The surface this binder covered was a mostly helical patch on a DUF1330 domain-containing protein from Citrobacter sp. C1. Small and medium-sized nonpolar side chains made up much of it, with several lysines and a glutamate scattered among them. The binder, a helical miniprotein of 94 residues, began with its first two helices lying across that patch. All structures and outcomes described here were computed, and none has been checked by experiment.

The target sequence: MFKKNLLVVLTACTLIFTSAAPAHSVEVTSHAYVIANYDIKDPTIYQKYKDVAGPLVQKYNGKVTVFNESVKAKEGRPHSLFAIAEFPSIEYAERFYNSPEYTAVKKLRVASTDGWVIITKGN

The starting binder: DEHHKKEEEEYLDLMVIFLLLLQRFEEILKEIEKRGGANGPTSELEAEFEYFLRILMAFVNGEKSEEDLEKFIAALKAKVKELEAELKKLEEEQ

Predicted structure:
């Protein structure tokens, strides 16, 4: 024979539930992109860049979503290599690009390539 | 000229070595924290990691020579070796 008021307590608890952490509206931020277009001028140095840069993108919560060494130009005259690293927000992309590690690694890319790199928000 | 290009390439090679050692340092730090629990002196090790990051930044900014970079590589290599020994000791105690 079970005479506890446990069932009544359980019922009252379920009725009082509020989202006390009201799904704090997670700040929705646009993804951001580090976009590169360049020609490789020194493949030996560039390979060293590739070996070190990949782990850094991941460390800063990015991922390389495009990497193509031989793009098909439709209009204009782009350089041959095109790459996109996607980050959760512009702040993540800027932290990656301005990090001490990437500032060092960047010297390998600059020494081995001609072209450009930009950072931009997505929509 | 080709002599200057070779010197620049050697300097860049040393920078890669330094970066790889820093990555290893960070890996061991995380593993010691995981395995050592409350007994890890992680704040002091993190401060030391940040010291070597500042040294890397000095090299990036052209403030230190190739000979200086070799000296700091030796120091960082010795530190990583010390940490690898500590990690191995923790693994054996588990």
């Amino acid at each position: 024979m079970f005479k506890k008021n446990l069932l009544v307590v359980l019922t009252a608890c379920t009725l009082i539930f509020t989202s006390a952490a009201p799904a704090h509206s997670v700040e929705v931020t646009s993804h951001a992109y580090v976009i590169a277009n360049y020609d490789i001028k020194d493949p030996t140095i560039y390979q060293k860049y590739k070996d070190v840069a990949g782990p850094l993108v991941q460390k800063y919560n990015g991922k390389v979503t495009v990497f193509n060494e031989s793009v098909k130009a439709k209009e204009g005259r782009p350089h041959s290599l095109f790459a996109i690293a996607e980050f959760p927000s512009i702040e993540y992309a800027e932290r990656f690009y301005n990090s001490p590690e990437y500032t060092a690694v960047k010297k390998l890319r600059v020494a081995s390539t001609d072209g450009w790199v930009i950072i931009t928000k997505g929509n | 000229d080709e002599h200057h290009k070779k010197e620049e390439e050697e300097y860049l090679d040393l920078m890669v070595i330094f970066l790889l050692l820093l990555q290893r340092f960070e890996e061991i730090l995380k593993e010691i924290e995981k395995r050592g629990g409350a007994n890890g002196p992680t704040s002091e090790l993190e401060a030391e990691f940040e010291y070597f990051l500042r040294i890397l930044m000095a090299f990036v900014n052209g403030e230190k020579s190739e000979e200086d970079l070799e000296k700091f590589i030796a120091a960082l290599k010795a530190k990583v070796k010390e940490l690898e020994a500590e990690l191995k000791k923790l693994e054996e105690e588990q």

A script chose the mutations, and each variant was built on the best design so far, the current lead, and compared with it. Mutated positions always belong to the binder.

The first variant combined Glu8→Lys + Leu53→Met + Leu56→Val. Glu8, on the first helix, had grazed the target's Ala111. On the second helix, Leu53 had rested against the target's Pro100 and Glu101, and Leu56 against its Ala104. Judged against the current lead, the variant's predicted hold on the target was looser. It could not be placed on the target with any confidence, so there were no new contacts to read. A charge reversal, a more flexible side chain and a shorter one had arrived together, and any of them could have been responsible.

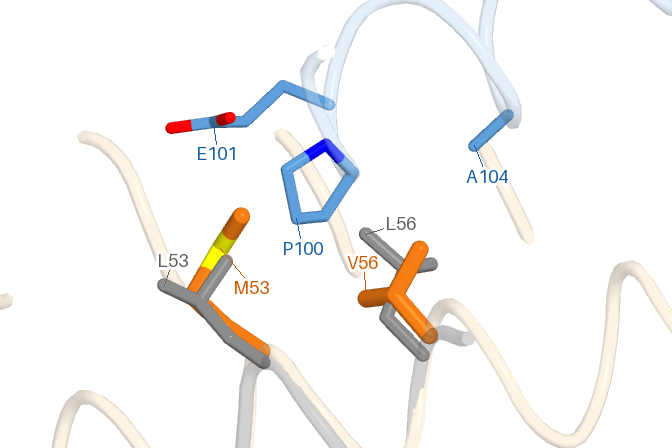
Leu53→Met + Leu56→Val overlaid on the earlier pose near the target's Pro100, Glu101 and Ala104, with old side chains in gray, new ones in orange and target residues in blue. In every panel, a dashed line is a polar contact in that particular model; the text goes by what most predictions agree on, which may be fewer bonds.

Leu19→Gln changed a residue in the middle of the first helix that had nestled against the target's Val52 and Val105. The mutation rendered the binder less potent in the prediction, and no dependable binding position emerged. Glutamine is not far from leucine in size, but its amide needs hydrogen-bond partners, which valine side chains cannot supply. The likely problem was a polar group in a greasy spot.

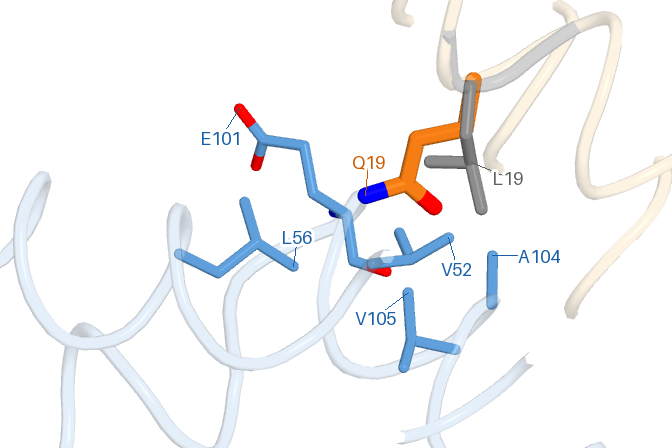
Leu19→Gln overlaid on the earlier pose, with the target's Val52, Leu56, Glu101, Ala104 and Val105.

Val16→Ile + Leu56→Pro + Val60→Ala touched both contacting helices. Val16 had lain against the target's Lys48 and Leu108, and Leu56 against Ala104. Val60 had covered the target's Thr103, Ala104 and Lys107, and its backbone had formed a hydrogen bond with that lysine. One would expect this variant to bind more weakly than the current lead, and its placement was uncertain. Proline is the natural suspect, since it lacks the backbone hydrogen that holds a helix together. Alanine also offers less surface than valine, however, and the effects could not be separated.

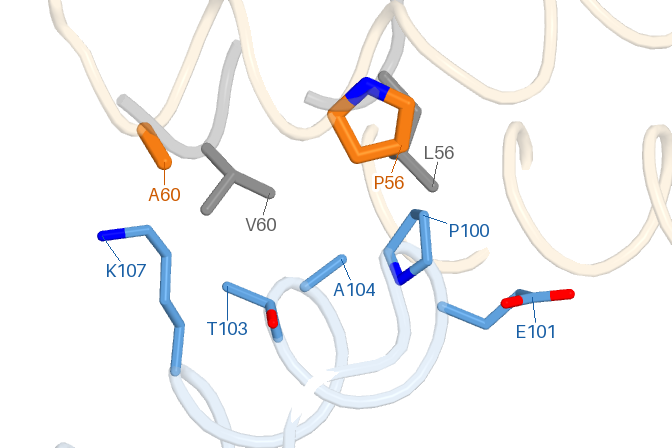
Val60→Ala + Leu56→Pro overlaid on the earlier pose, facing the target's Pro100, Glu101, Thr103, Ala104 and Lys107.

Met15→Phe put an aromatic ring on the first helix, where methionine had leaned on the target's Ala104. The binder bearing it underperformed the current lead in the calculation and settled into no trustworthy pose. Methionine can bend to fit a narrow space, whereas phenylalanine is broad and rigid, so the ring may have been too bulky for a position this close to the target's helix.

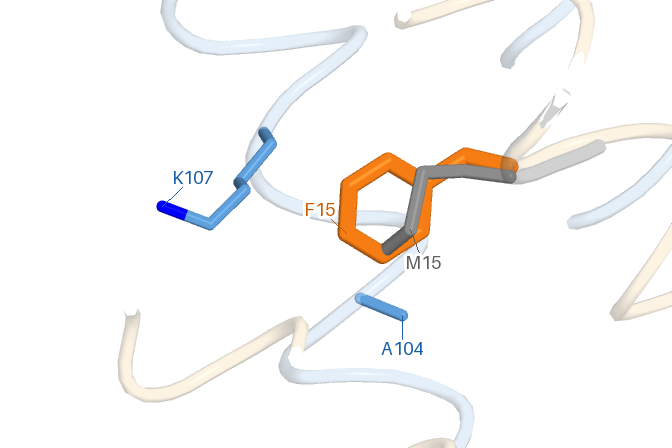
Met15→Phe overlaid on the earlier pose beside the target's Ala104 and Lys107.

Next came Met15→Ile + Glu26→Asp + Leu53→Val. Met15 had touched the target's Ala104, and Leu53 its Pro100 and Glu101. Glu26, farther along the first helix, had made a salt bridge with the target's Lys59 while sitting close to the like charge of Glu101. The computed outcome was negative for binding, again without a reliable pose. All three replacements shortened the reach of a contacting side chain, but this comparison could not say which of them mattered.

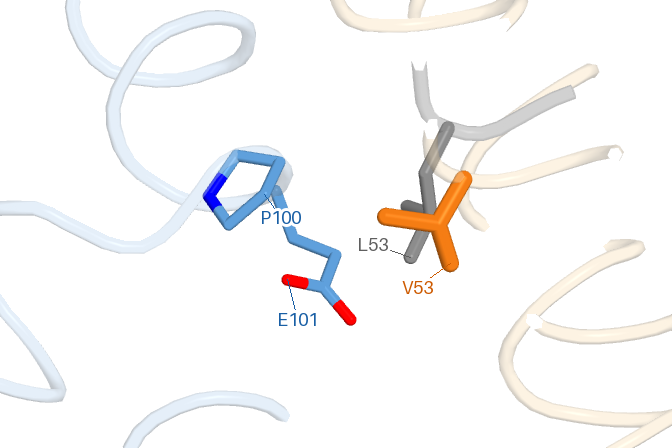
Leu53→Val next to the target's Pro100 and Glu101.

Pro41→Leu fell in the loop between the first two helices, where the proline had made no lasting contact with the target. The predicted hold was neither firmer nor looser than that of the current lead. Leucine stayed clear of the target too, and the loop apparently did not depend on proline's stiffness.

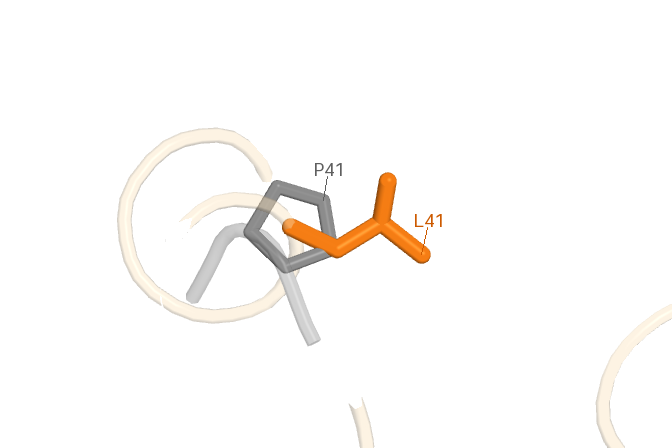
Pro41→Leu, with no target residue close enough to draw.

Met15→Thr replaced the methionine facing the target's Ala104 with a small, polar residue. This rendered the binder less potent as modelled, and left its position on the target in doubt. Threonine has little nonpolar surface and carries a hydroxyl that is costly to bury. Together with the phenylalanine result, this suggested that the position was particular about both size and polarity.

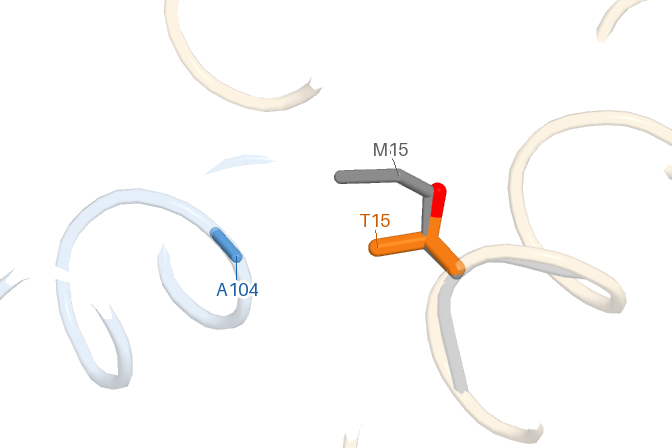
Met15→Thr overlaid on the earlier pose, opposite the target's Ala104.

Leu12→Tyr + Glu44→Asp + Leu90→Ile placed a mutation in each helix. Leu12 had sat against the target's Ile45 and Leu108, while Glu44 and Leu90 had no regular contact with the target. One would expect this variant to bind far more tightly, and it became the current lead with all three mutations carried forward. Tyr12 kept the leucine's partners and also reached the target's Lys107 and Ala111, while Asp44 and Ile90 remained out of contact. A flat ring can cover both nonpolar residues and the hydrocarbon stem of a lysine, which made tyrosine the likeliest contributor, though this variant alone could not establish that.

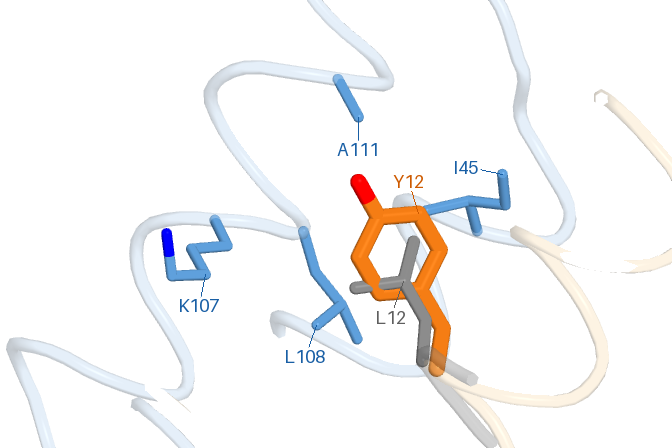
Leu12→Tyr among the target's Ile45, Lys107, Leu108 and Ala111.

Lys79→Asp reversed a charge on the third helix, at a residue that had not been engaging the target. The binder bearing it underperformed the current lead by a wide predicted margin, and no convincing pose was found. The contacts did not explain this. Aspartate is a poor helix former and added negative charge to an already acidic binder, so it may have unsettled the fold.

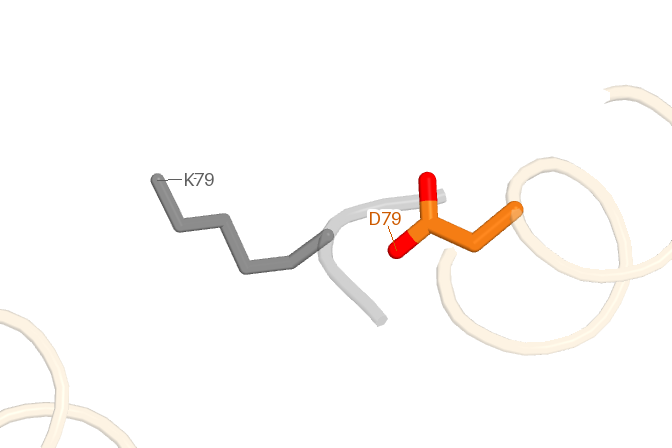
Lys79→Asp overlaid on the earlier pose, with no target residue near enough to draw.

Leu56→Ile exchanged the second-helix leucine that had rested on the target's Ala104 for its isomer. The computed outcome was positive for binding, and this variant became the current lead. Ile56 only brushed Ala104, so added contact at this position did not account for the gain. The different branching may have let the neighboring side chains seat better. Valine and proline had been tried here only alongside other mutations, so neither offered a clean comparison.

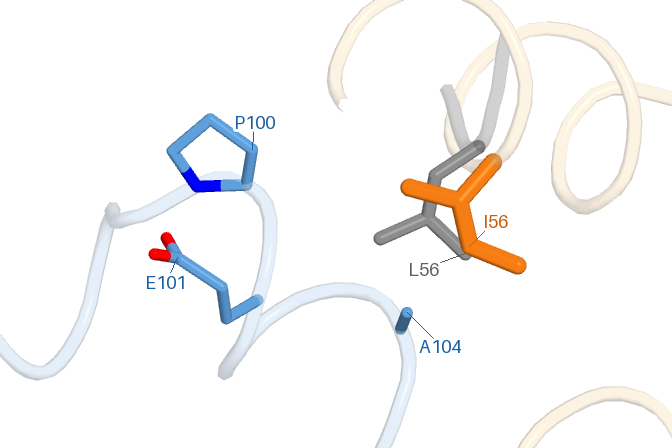
Leu56→Ile near the target's Pro100, Glu101 and Ala104.

Met15→Ile was then tried alone, replacing the methionine that had lain against the target's Ala104. Judged against the current lead, its predicted hold was firmer, and the mutation was kept. Ile15 met the target's Lys107 and Leu108 as well as Ala104. Isoleucine is more compact than phenylalanine, less floppy than methionine and free of threonine's hydroxyl, which plausibly suited this close, nonpolar spot. The same mutation had been part of a variant that lost ground, but with two companions and before Tyr12 and Ile56 were present, so either the company or the background could explain the difference.

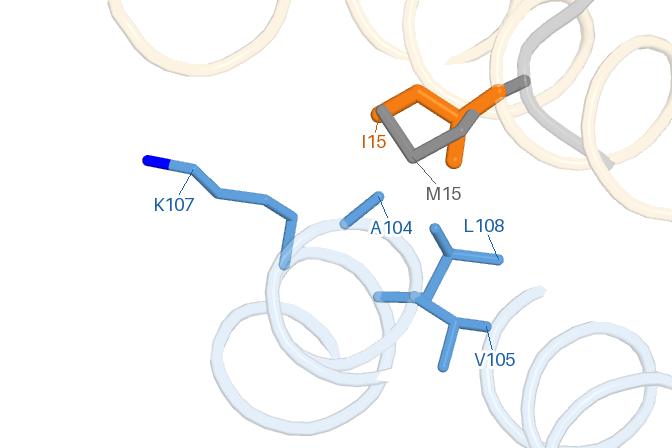
Met15→Ile with the target's Ala104, Val105, Lys107 and Leu108.

Lys79→Asp was applied to this updated lead, in which the third-helix lysine still had no steady partner on the target. It rendered the binder far less potent in the prediction. This time the pose shifted: the binder's Asp79 and Glu48 touched Phe2, near the start of the target chain, and Ile15 lost its contact with the target's Lys107. The new contacts evidently did not make up for what was disturbed. Two large losses on different backgrounds pointed to an indirect role for this position, perhaps in the binder's fold or charge balance.

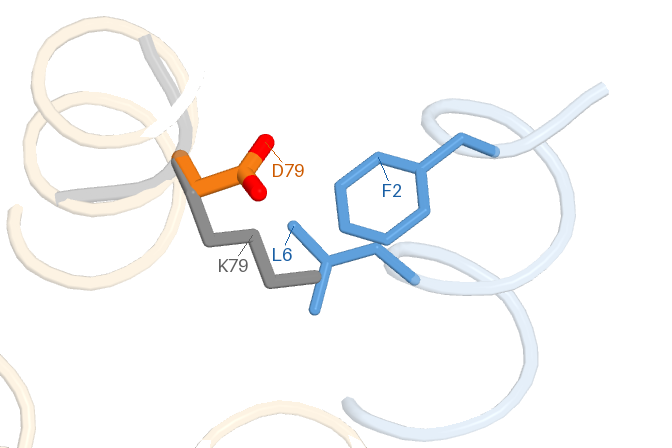
Lys79→Asp near the target's Phe2 and Leu6, with the previous binder overlaid on the new pose.

In Leu22→Ile + Glu26→Asp + Pro41→Leu, only Glu26 had been a regular part of the interface, lying against the target's Lys59 and forming a salt bridge with it, close to Glu101. One would expect this variant to bind about as tightly as the current lead, which stayed in place. Asp26 kept the salt bridge and no longer crowded Glu101's negative charge, but it gave up the snug contact with Lys59. Ile22 skimmed the target's Glu101, and Leu41 stayed away from the target. Small gains and losses may have cancelled, and either acid seemed able to serve the lysine.

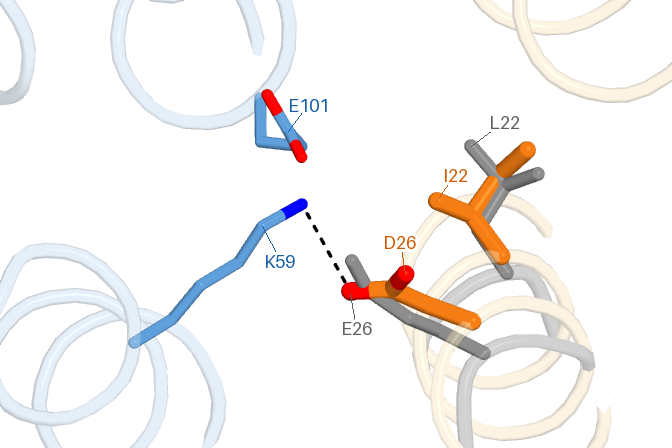
Glu26→Asp + Leu22→Ile beside the target's Lys59 and Glu101.

Tyr11→Phe removed the hydroxyl from a first-helix residue that had made glancing contact with the target's Lys107. The binder bearing it underperformed the current lead in the calculation. Phe11 had no persistent contact with the target. The hydroxyl may have supplied a little extra reach or a polar neighbor for the lysine, although so light a contact was only a tentative explanation.

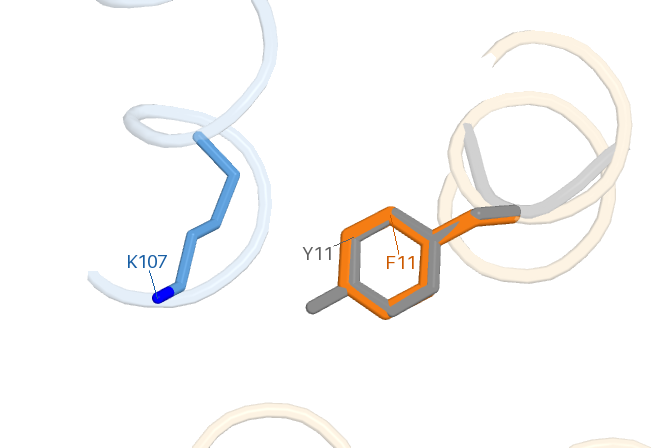
Tyr11→Phe near the target's Lys107.

Leu20→Lys + Glu27→Ser + Pro41→Leu changed a first-helix leucine that had touched the target's Val52, along with two residues outside the interface. The computed outcome was flat for binding, and none of the mutations was kept. Lys20 still lay against Val52, while Ser27 and Leu41 remained out of contact. Lysine can presumably offer its hydrocarbon stem to the valine and keep its charge in water, which suggested that position 20 was more exposed than its neighbor Leu19.

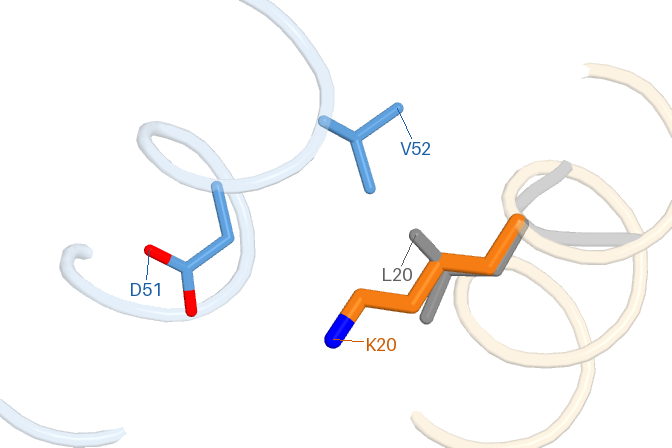
Leu20→Lys beside the target's Asp51 and Val52.

Tyr12→Leu restored the original residue where tyrosine had spanned the target's Ile45, Lys107, Leu108 and Ala111. Judged against the current lead, the predicted hold was far looser. Leu12 reached Ile45, Lys107 and Leu108 but not Ala111. The binder's Ile15 also lost touch with Lys107 and Leu108, although its Val16 picked up Leu108. This reversal isolated the tyrosine as a major contributor, probably because the ring both covered more surface and held the helix where Ile15 could fit closely.

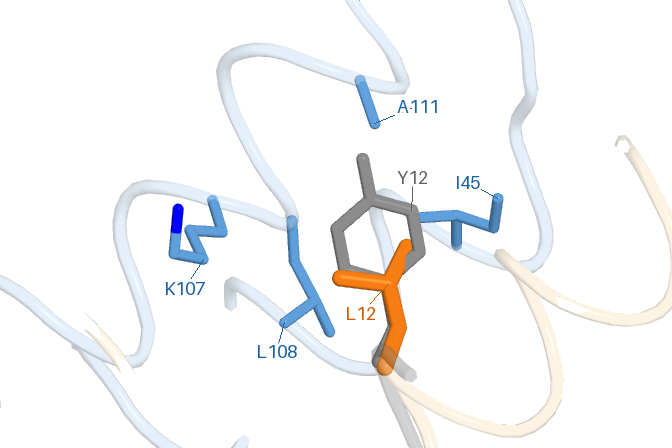
Tyr12→Leu among the target's Ile45, Lys107, Leu108 and Ala111, with the previous binder overlaid on the new pose.

The best design overall was therefore the one carrying Leu12→Tyr + Met15→Ile + Glu44→Asp + Leu56→Ile + Leu90→Ile. It was predicted to bind far better than the start, with a confidently modelled interface. Asp44 and Ile90 had come along with the tyrosine and were never tested separately.

Its sequence: DEHHKKEEEEYYDLIVIFLLLLQRFEEILKEIEKRGGANGPTSDLEAEFEYFLRIIMAFVNGEKSEEDLEKFIAALKAKVKELEAELKKIEEEQ

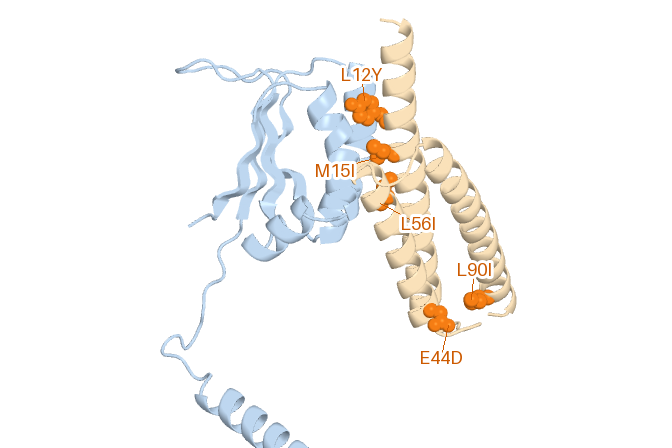
The whole final complex, with the target in pale blue, the binder in pale orange and the side chains that differ from the start as orange spheres.

For this target, the predictions favored a first helix with a closely fitted nonpolar face. That meant tyrosine at binder position 12 to span the target's Ile45, Lys107, Leu108 and Ala111, a compact isoleucine at 15 against Ala104, Lys107 and Leu108, and leucine at 19 over Val52, Ala104 and Val105. The binder's Val16 and Leu20 also met Val52, with position 20 appearing to tolerate lysine. On the second helix, the binder's Leu53, Met57 and Val60 covered the target's surface from Pro100 to Lys107, though none was varied alone, and isoleucine was preferred to leucine at 56 despite making little contact.

Polar contacts framed this core. The binder's Asp13 paired with the target's Lys48, an acid at 26 paired with Lys59, and Gln23 formed a hydrogen bond with the backbone of Val52. The predictions argued against shrinking Tyr12 to leucine, placing a bulky ring or a small polar residue at 15, putting glutamine at 19, or removing the hydroxyl of Tyr11. Proline within the second helix remained suspect on chemical grounds. Away from the interface, loop position 41 accepted leucine, but aspartate at 79 was strongly disfavored even though the lysine it replaced had no steady contact with the target.